Designing a nanobody against a Paenibacillus phosphopantetheine-binding protein

The chemical problem at this site was that greasy side chains sat right beside acidic ones. A binder had to cover the hydrophobic surface without burying a carboxylate that had no partner. The target was a phosphopantetheine-binding protein from Paenibacillus, possibly just one domain of it, and the binder was a nanobody (VHH). Every complex described here was modeled, so the outcomes are predictions of binding rather than measurements.

Target sequence: MGNVEQIVLNSYRKVLEDSGRDTNVSLDVVIGRNTGLDSLGLVNLMVEIEEALDITLESVLIEIRQSIMLFELVPLVERALKESMS

Starting nanobody: QVQLVESGGGLVQAGDSLRLSCAASGLTSSPYAMGWFRQAPGREREFVASIRNDGTASYGTDSVKGRFAISRDNAKNTMYLQMNSLKPEDTAVYYCAAVVRTSGGGSYRYWGQGTQVTVSS

Structure prediction before any mutation:
């Protein structure tokens, strides 16, 4: 597995691909309807990340739902991953 | 050290307008993004609107779209939320948030203490 940054980005690209959107994106993206990350898109993104890392994001779910920028998920996912290793 | 201070809340009637302000101080650089969240009693804090340093805005639920407008003054590190056509379901504590980028590609999130908005019918 690459670093969490790359996993979040790849998971986001998969969500975009599945919804027929352009996948030429970065983590400097506002979370919202215009970027494919409405409520459903964000849930789908979390599922993709959970599957890619074989973890649960439940401990960081509220913080993920309060994120403004997609790159804010990286330290949250890193924390969840670290918790799964203990 | 870093402080976000909300102002402009209050008690109003349905159909009225309010303008919220959030002033950020103690920051070494302008926040990458700022946003508004709200929390009604017994409910989770929900996203209302956000704005990037380039002025790109995003809005949360359909209930706020078209009624609320977010803006920011980067020179003053201050963000505003214009709330029009207020409804009783808009009653909540409104929280300001700011996101800064850190070295090494990280980020940090700051929260204000909140301002009460009450909309009576």
């Amino acid at each position: 597995m690459g670093n969490v940054e790359q996993i979040v980005l790849n998971s986001y690209r998969k969500v975009l691909e599945d919804s027929g959107r352009d996948t030429n994106v970065s983590l400097d993206v506002v979370i919202g309807r215009n970027t494919g990350l409405d409520s459903l898109g964000l849930v789908n993104l979390m599922v993709e990340i959970e599957e890619a890392l074989d973890i649960t994001l439940e401990s960081v779910l509220i913080e993920i739902r309060q994120s403004i920028m997609l790159f804010e998920l990286v330290p949250l996912v890193e924390r969840a991953l670290k918790e799964s290793m203990s | 050290q870093v402080q976000l201070v909300e102002s402009g809340g209050g008690l109003v009637q349905a159909g009225d307008s309010l303008r919220l302000s959030c002033a950020a101080s103690g920051l070494t650089s302008s926040p990458y993004a700022m946003g508004w969240f709200r929390q009604a009693p017994g409910r989770e804090r929900e996203f209302v609107a956000s704005i990037r340093n380039d002025g790109t805005a995003s809005y949360g639920t359909d209930s706020v779209k078209g009624r609320f407008a977010i803006s920011r003054d980067n020179a003053k590190n201050t963000m505003y939320l214009q709330m029009n056509s207020l409804k009783p379901e808009d009653t909540a504590v409104y929280y300001c948030a700011a996101v800064v980028r850190t070295s090494g590609g990280g980020s940090y999130r700051y929260w204000g203490q909140g301002t009460q908005v009450t909309v009576s019918s």

Numbering runs sequentially along each chain, with no antibody scheme. On the target, Ile68, Met69 and Val30 in loops and Phe71 in a helix supplied the hydrophobic surface, flanked by Asp28, Gln66 and Glu72. The starting nanobody met them with all three CDRs and several framework residues. Each variant carried one swap and was compared with the baseline, meaning the best design up to that point.

1. The first swap was arginine 109 to phenylalanine, in CDR3. The arginine had hydrogen-bonded to the backbone of target Gln66, rested against Ile68 and formed a salt bridge with Glu72. The variant scored far below the baseline and had no reliable binding pose. A phenyl ring could replace neither polar interaction, and nothing else in this binder supplied them, which probably explained the drop.

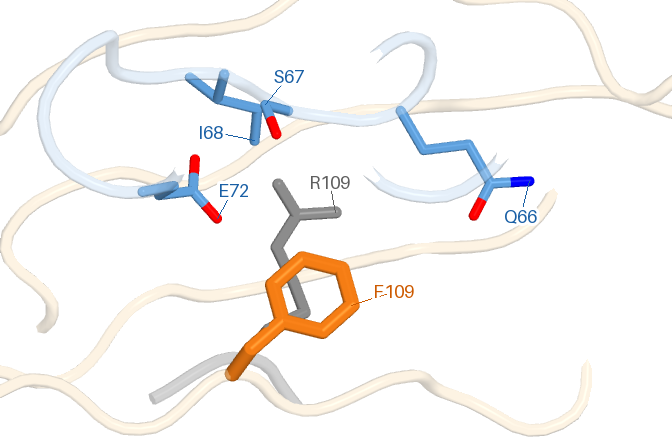
Arginine 109 to phenylalanine, overlaid on the baseline pose near target Gln66, Ile68 and Glu72, with the old side chain gray, the new one orange and target residues blue. Dashes in these pictures mark polar contacts in a single prediction; some don't hold up in repeat predictions, and the text doesn't count them.

2. In CDR1, alanine 33 to tyrosine replaced a methyl group that lay against target Met69. This scored below the baseline. The model could not place the binder with confidence, perhaps because the ring was too large for the space beside the methionine.

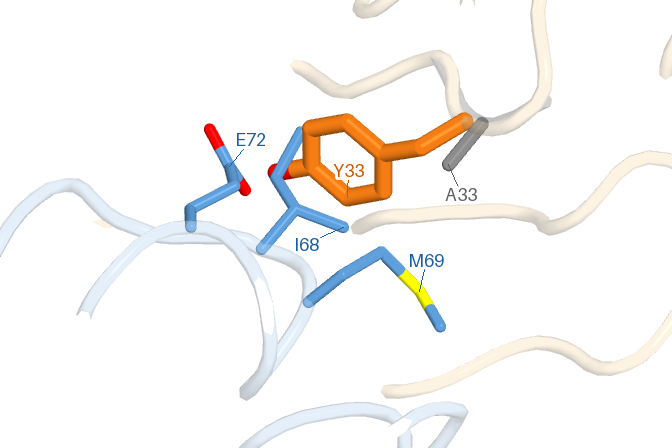
Alanine 33 to tyrosine, overlaid on the baseline pose near target Ile68 and Met69.

3. Arginine 109 to aspartate reversed the charge of the residue that touched target Gln66, Ile68 and Glu72. The result fell far below the baseline, with no dependable pose. Aspartate could not donate the backbone hydrogen bond, and it would likely have repelled Glu72.

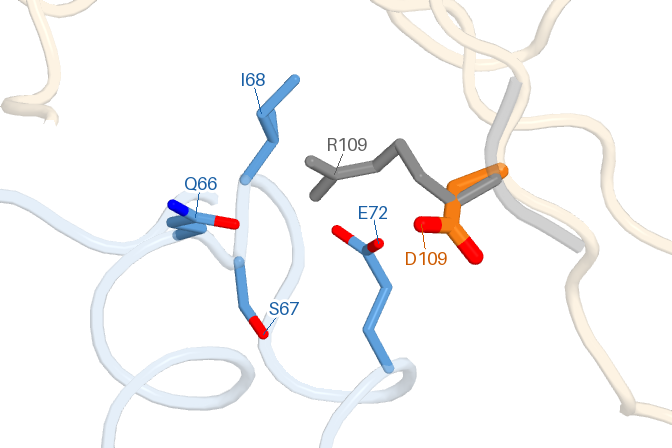
Arginine 109 to aspartate, overlaid on the baseline pose near target Gln66, Ile68 and Glu72.

4. Serine 58 to arginine lengthened a CDR2 side chain that had only grazed target Val30 and Ile31. It scored below the baseline, and its placement was uncertain. A long, charged group may have fitted poorly beside that hydrophobic loop, though such light contacts offered little evidence.

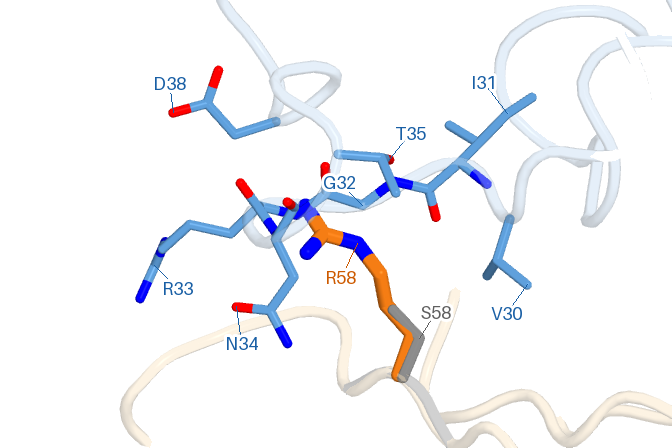
Serine 58 to arginine, overlaid on the baseline pose near target Val30, Ile31 and Arg33.

5. Arginine 109 to tyrosine put a phenol where the arginine had reached target Gln66, Ile68 and Glu72. The score came in below the baseline, without a trustworthy pose, although the loss was smaller than with phenylalanine. The hydroxyl could donate a hydrogen bond, but it apparently did not make up for removing the positive charge at Glu72.

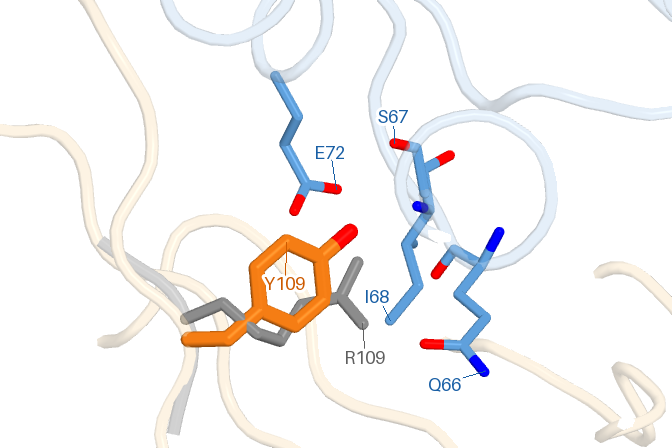
Arginine 109 to tyrosine, overlaid on the baseline pose near target Gln66, Ile68 and Glu72.

6. At the base of CDR3, alanine 97 to lysine changed a residue that had no consistent contact with the target. This variant scored above the baseline and replaced it. Lys97 hydrogen-bonded to the backbone of target Gln66, lay along Ile68 and formed a salt bridge with Glu72. The binder's Arg109 gave up its Gln66 and Ile68 contacts and now leaned on Glu72. Lysine seemed to do the same job from a better position, with its hydrocarbon stem on the isoleucine and its charged tip among the oxygens.

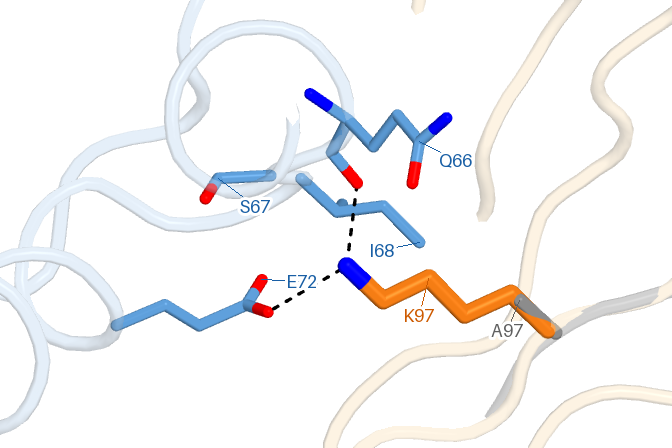
Alanine 97 to lysine, with target Gln66, Ile68 and Glu72.

7. Serine 107 to phenylalanine enlarged a CDR3 residue that sat against target Phe71. The variant landed far below the baseline, which now carried Lys97. No convincing pose emerged. Two aromatic rings can pack well together, but the serine was already in contact, so there may have been no room for more bulk.

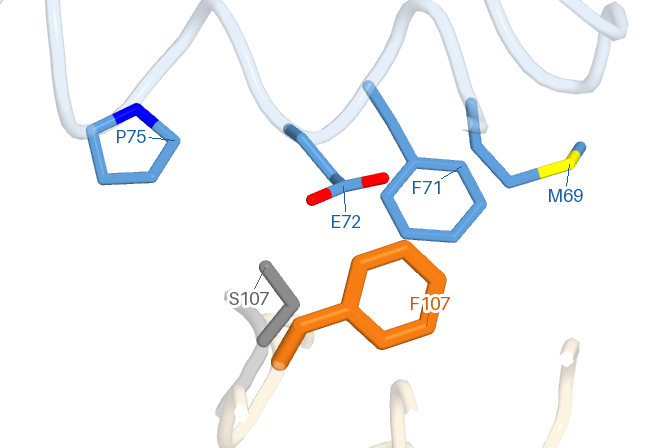
Serine 107 to phenylalanine, overlaid on the baseline pose near target Phe71, Glu72 and Pro75.

8. In CDR2, arginine 52 to lysine altered a side chain that touched target Val30 in this baseline. The two designs scored about level, and the arginine stayed. Lys52 contacted both Val30 and Met69, suggesting that either flexible, positively charged side chain could serve here.

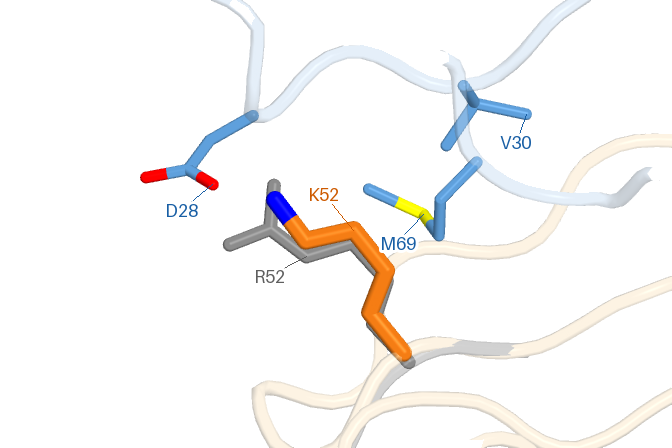
Arginine 52 to lysine, with target Asp28, Val30 and Met69.

9. Arginine 101 to glycine removed a CDR3 side chain that had rested on target Phe71. The score was essentially unchanged, so the baseline stood. The binder adopted a different pose, in which Gly101 only brushed target Pro75. Arg101 therefore looked dispensable, but the shift made its contribution to the earlier pose hard to judge.

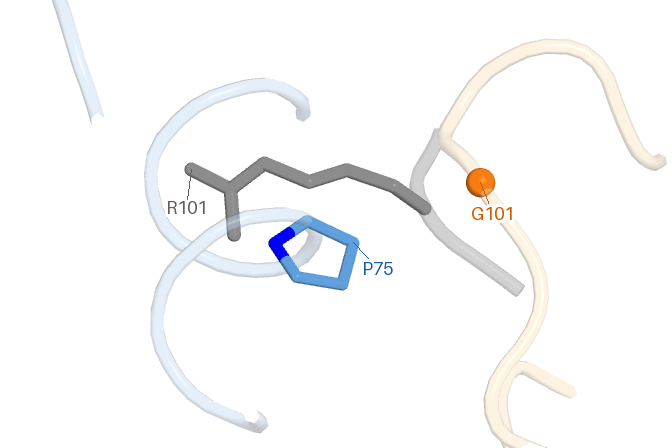
Arginine 101 to glycine near target Pro75, with the old binder overlaid on the new pose.

10. Alanine 33 to threonine added a small polar branch at the contact with target Met69. It scored on a par with the baseline and was not kept. Thr33 touched both Ile68 and Met69, while the binder's Tyr32 lost its hold on Met69. A small branch evidently fitted, but the cost of putting a hydroxyl against hydrophobic residues may have cancelled any gain.

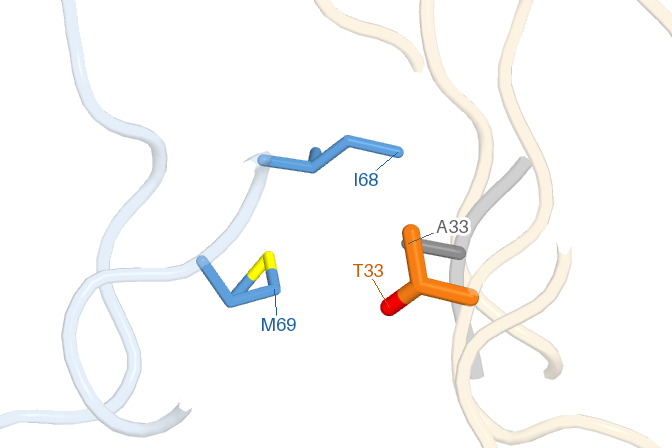
Alanine 33 to threonine, with target Ile68 and Met69.

11. Arginine 109 to serine shortened a residue that, in the Lys97 baseline, only leaned on target Glu72. This scored far above the baseline and became the new one. Ser109 made just a glancing contact with Glu72, so new contacts did not explain the gain. With Lys97 serving Gln66 and Glu72, the arginine had plausibly become a crowding, like-charged neighbor. The earlier swaps at 109 had all been made without that lysine to take over.

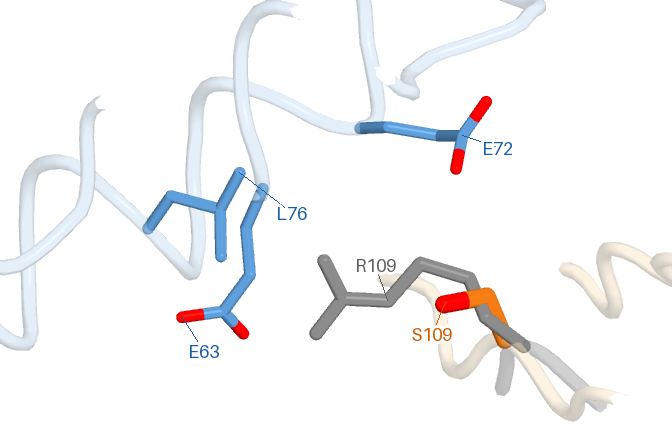
Arginine 109 to serine, with target Glu63, Glu72 and Leu76.

12. Lysine 97 to alanine took away the side chain that bonded to the target's Gln66 backbone, covered Ile68 and paired with Glu72. The score dropped far below the baseline, and the pose became unreliable. This variant was simply the starting design with Ser109, so the serine's benefit depended on the lysine. The site appeared to need a positive group from one of the two positions.

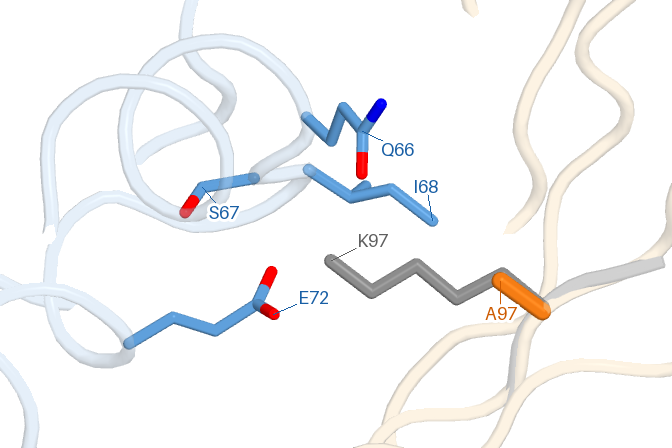
Lysine 97 to alanine, overlaid on the baseline pose near target Gln66, Ile68 and Glu72.

13. Tyrosine 59 to phenylalanine removed a hydroxyl from a CDR2 residue with no lasting target contact. The variant roughly tied with the baseline and was set aside. Phe59 also stayed clear of the target, which probably explained the indifference.

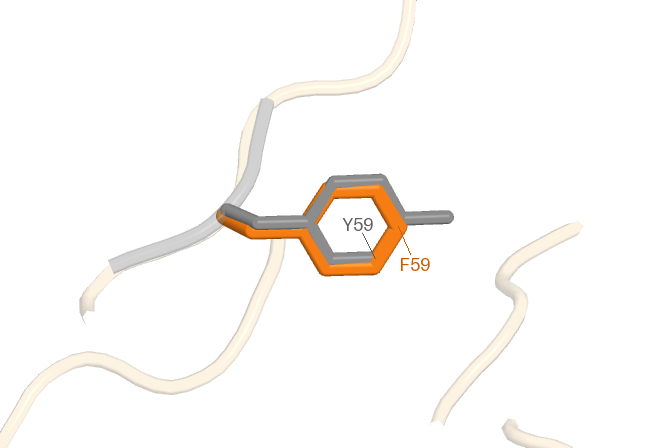
Tyrosine 59 to phenylalanine, with no target residue close enough to be drawn.

14. Arginine 52 to tyrosine replaced a residue that by now formed a salt bridge with target Asp28 and touched Val30 and Met69. It scored far below the baseline, and the model found no clear pose. Unlike lysine, tyrosine gave up both charge and flexibility, and either loss could have mattered beside Asp28.

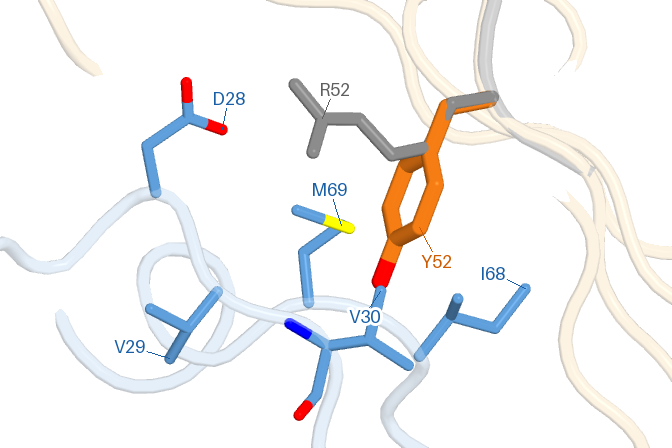
Arginine 52 to tyrosine, overlaid on the baseline pose near target Asp28, Val30 and Met69.

15. Serine 107 to aspartate placed a negative charge at the contact with target Phe71. This one came out below the baseline. Asp107 made no sustained target contact, and the binder's Tyr32 lost a hydrogen bond to Asp28, although Val99 gained contact with Ile68 and Arg101 paired with Asp28. A carboxylate was probably a poor match for an aromatic face close to Glu72.

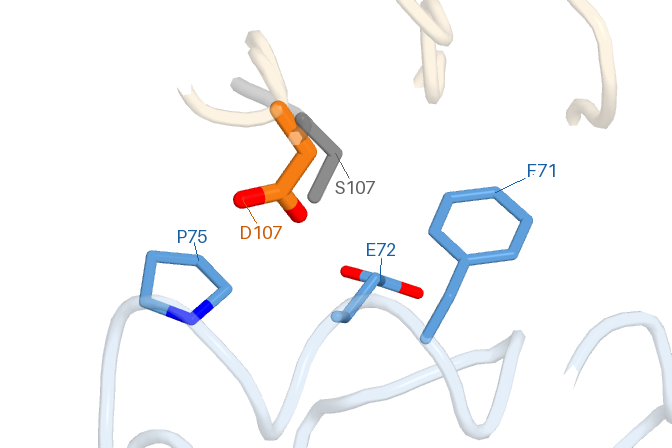
Serine 107 to aspartate, with target Phe71, Glu72 and Pro75.

16. Valine 99 to asparagine made a CDR3 residue polar where it had nestled against target Phe71 and Glu72. The variant finished far below the baseline, with no well-defined pose. The amide was similar in size, so the likely cost was trading hydrophobic packing for a partly buried polar group.

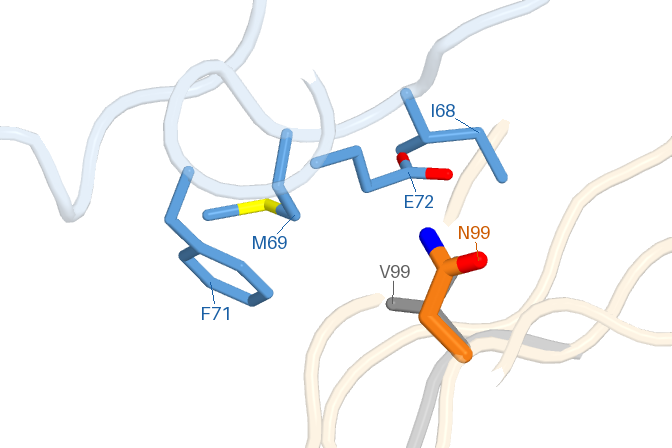
Valine 99 to asparagine, overlaid on the baseline pose near target Ile68, Phe71 and Glu72.

17. Alanine 33 to valine added a nonpolar branch at the contact with target Met69. It scored above the baseline and was kept. Val33 stayed on Met69 while the binder's Tyr32 came off it, and the binder gained contacts from Phe47 to target Ile68 and from Ser58 to Val30. Valine offered threonine's shape without the hydroxyl and was much smaller than tyrosine, so it may have seated the interface more snugly. Threonine had been tried on an earlier baseline, however, so that comparison was imperfect.

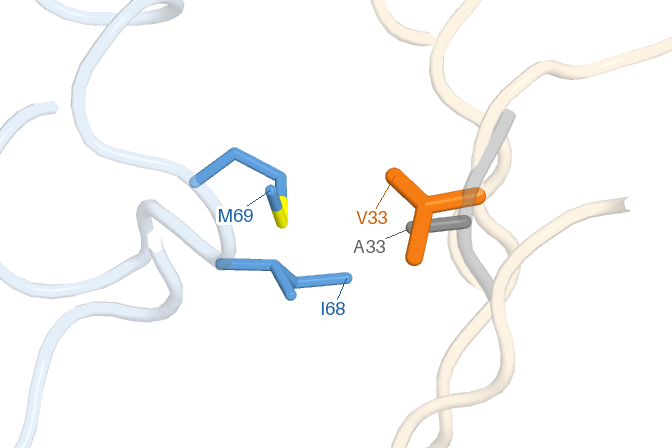
Alanine 33 to valine, with target Ile68 and Met69.

That variant was the best overall, carrying alanine 33 to valine, alanine 97 to lysine and arginine 109 to serine. It scored far above the starting nanobody, and its interface was predicted with confidence.

Final nanobody: QVQLVESGGGLVQAGDSLRLSCAASGLTSSPYVMGWFRQAPGREREFVASIRNDGTASYGTDSVKGRFAISRDNAKNTMYLQMNSLKPEDTAVYYCKAVVRTSGGGSYSYWGQGTQVTVSS

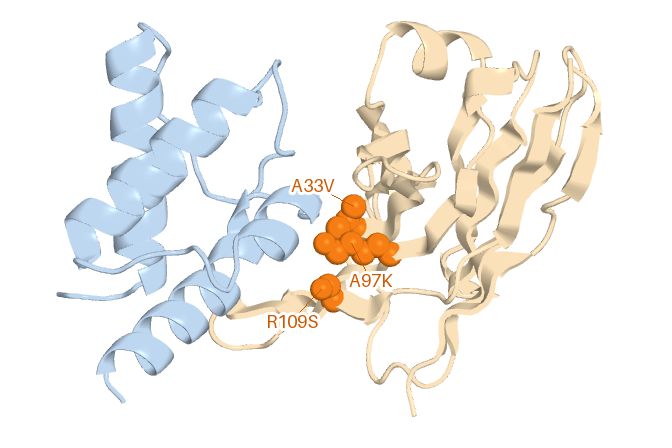
The whole final complex, with the target pale blue, the binder pale orange and the side chains that differ from the start as orange spheres.

Above all, the predictions favored one well-placed positive side chain at the target's Gln66 backbone and Glu72. That was best supplied by lysine at binder position 97, with a small serine at 109. Around it, they favored hydrophobic cover: Val33 on target Met69 and Val99 on Phe71, with Ser107 staying small and neutral alongside. The framework's Phe37, Phe47 and Trp111 covered target Ile68 and Gln66, and Tyr32 reached Asp28 and Phe71, though none of these four was varied. Near target Asp28, binder position 52 did best with a flexible, positive side chain, while 59 and 101 tolerated the swaps tried.

The models disfavored leaving Glu72 without a positive partner and keeping Arg109 once Lys97 was present. They also penalized aromatic rings at binder positions 33, 52 and 107, aspartate at 107, arginine at 58 and a polar amide at 99.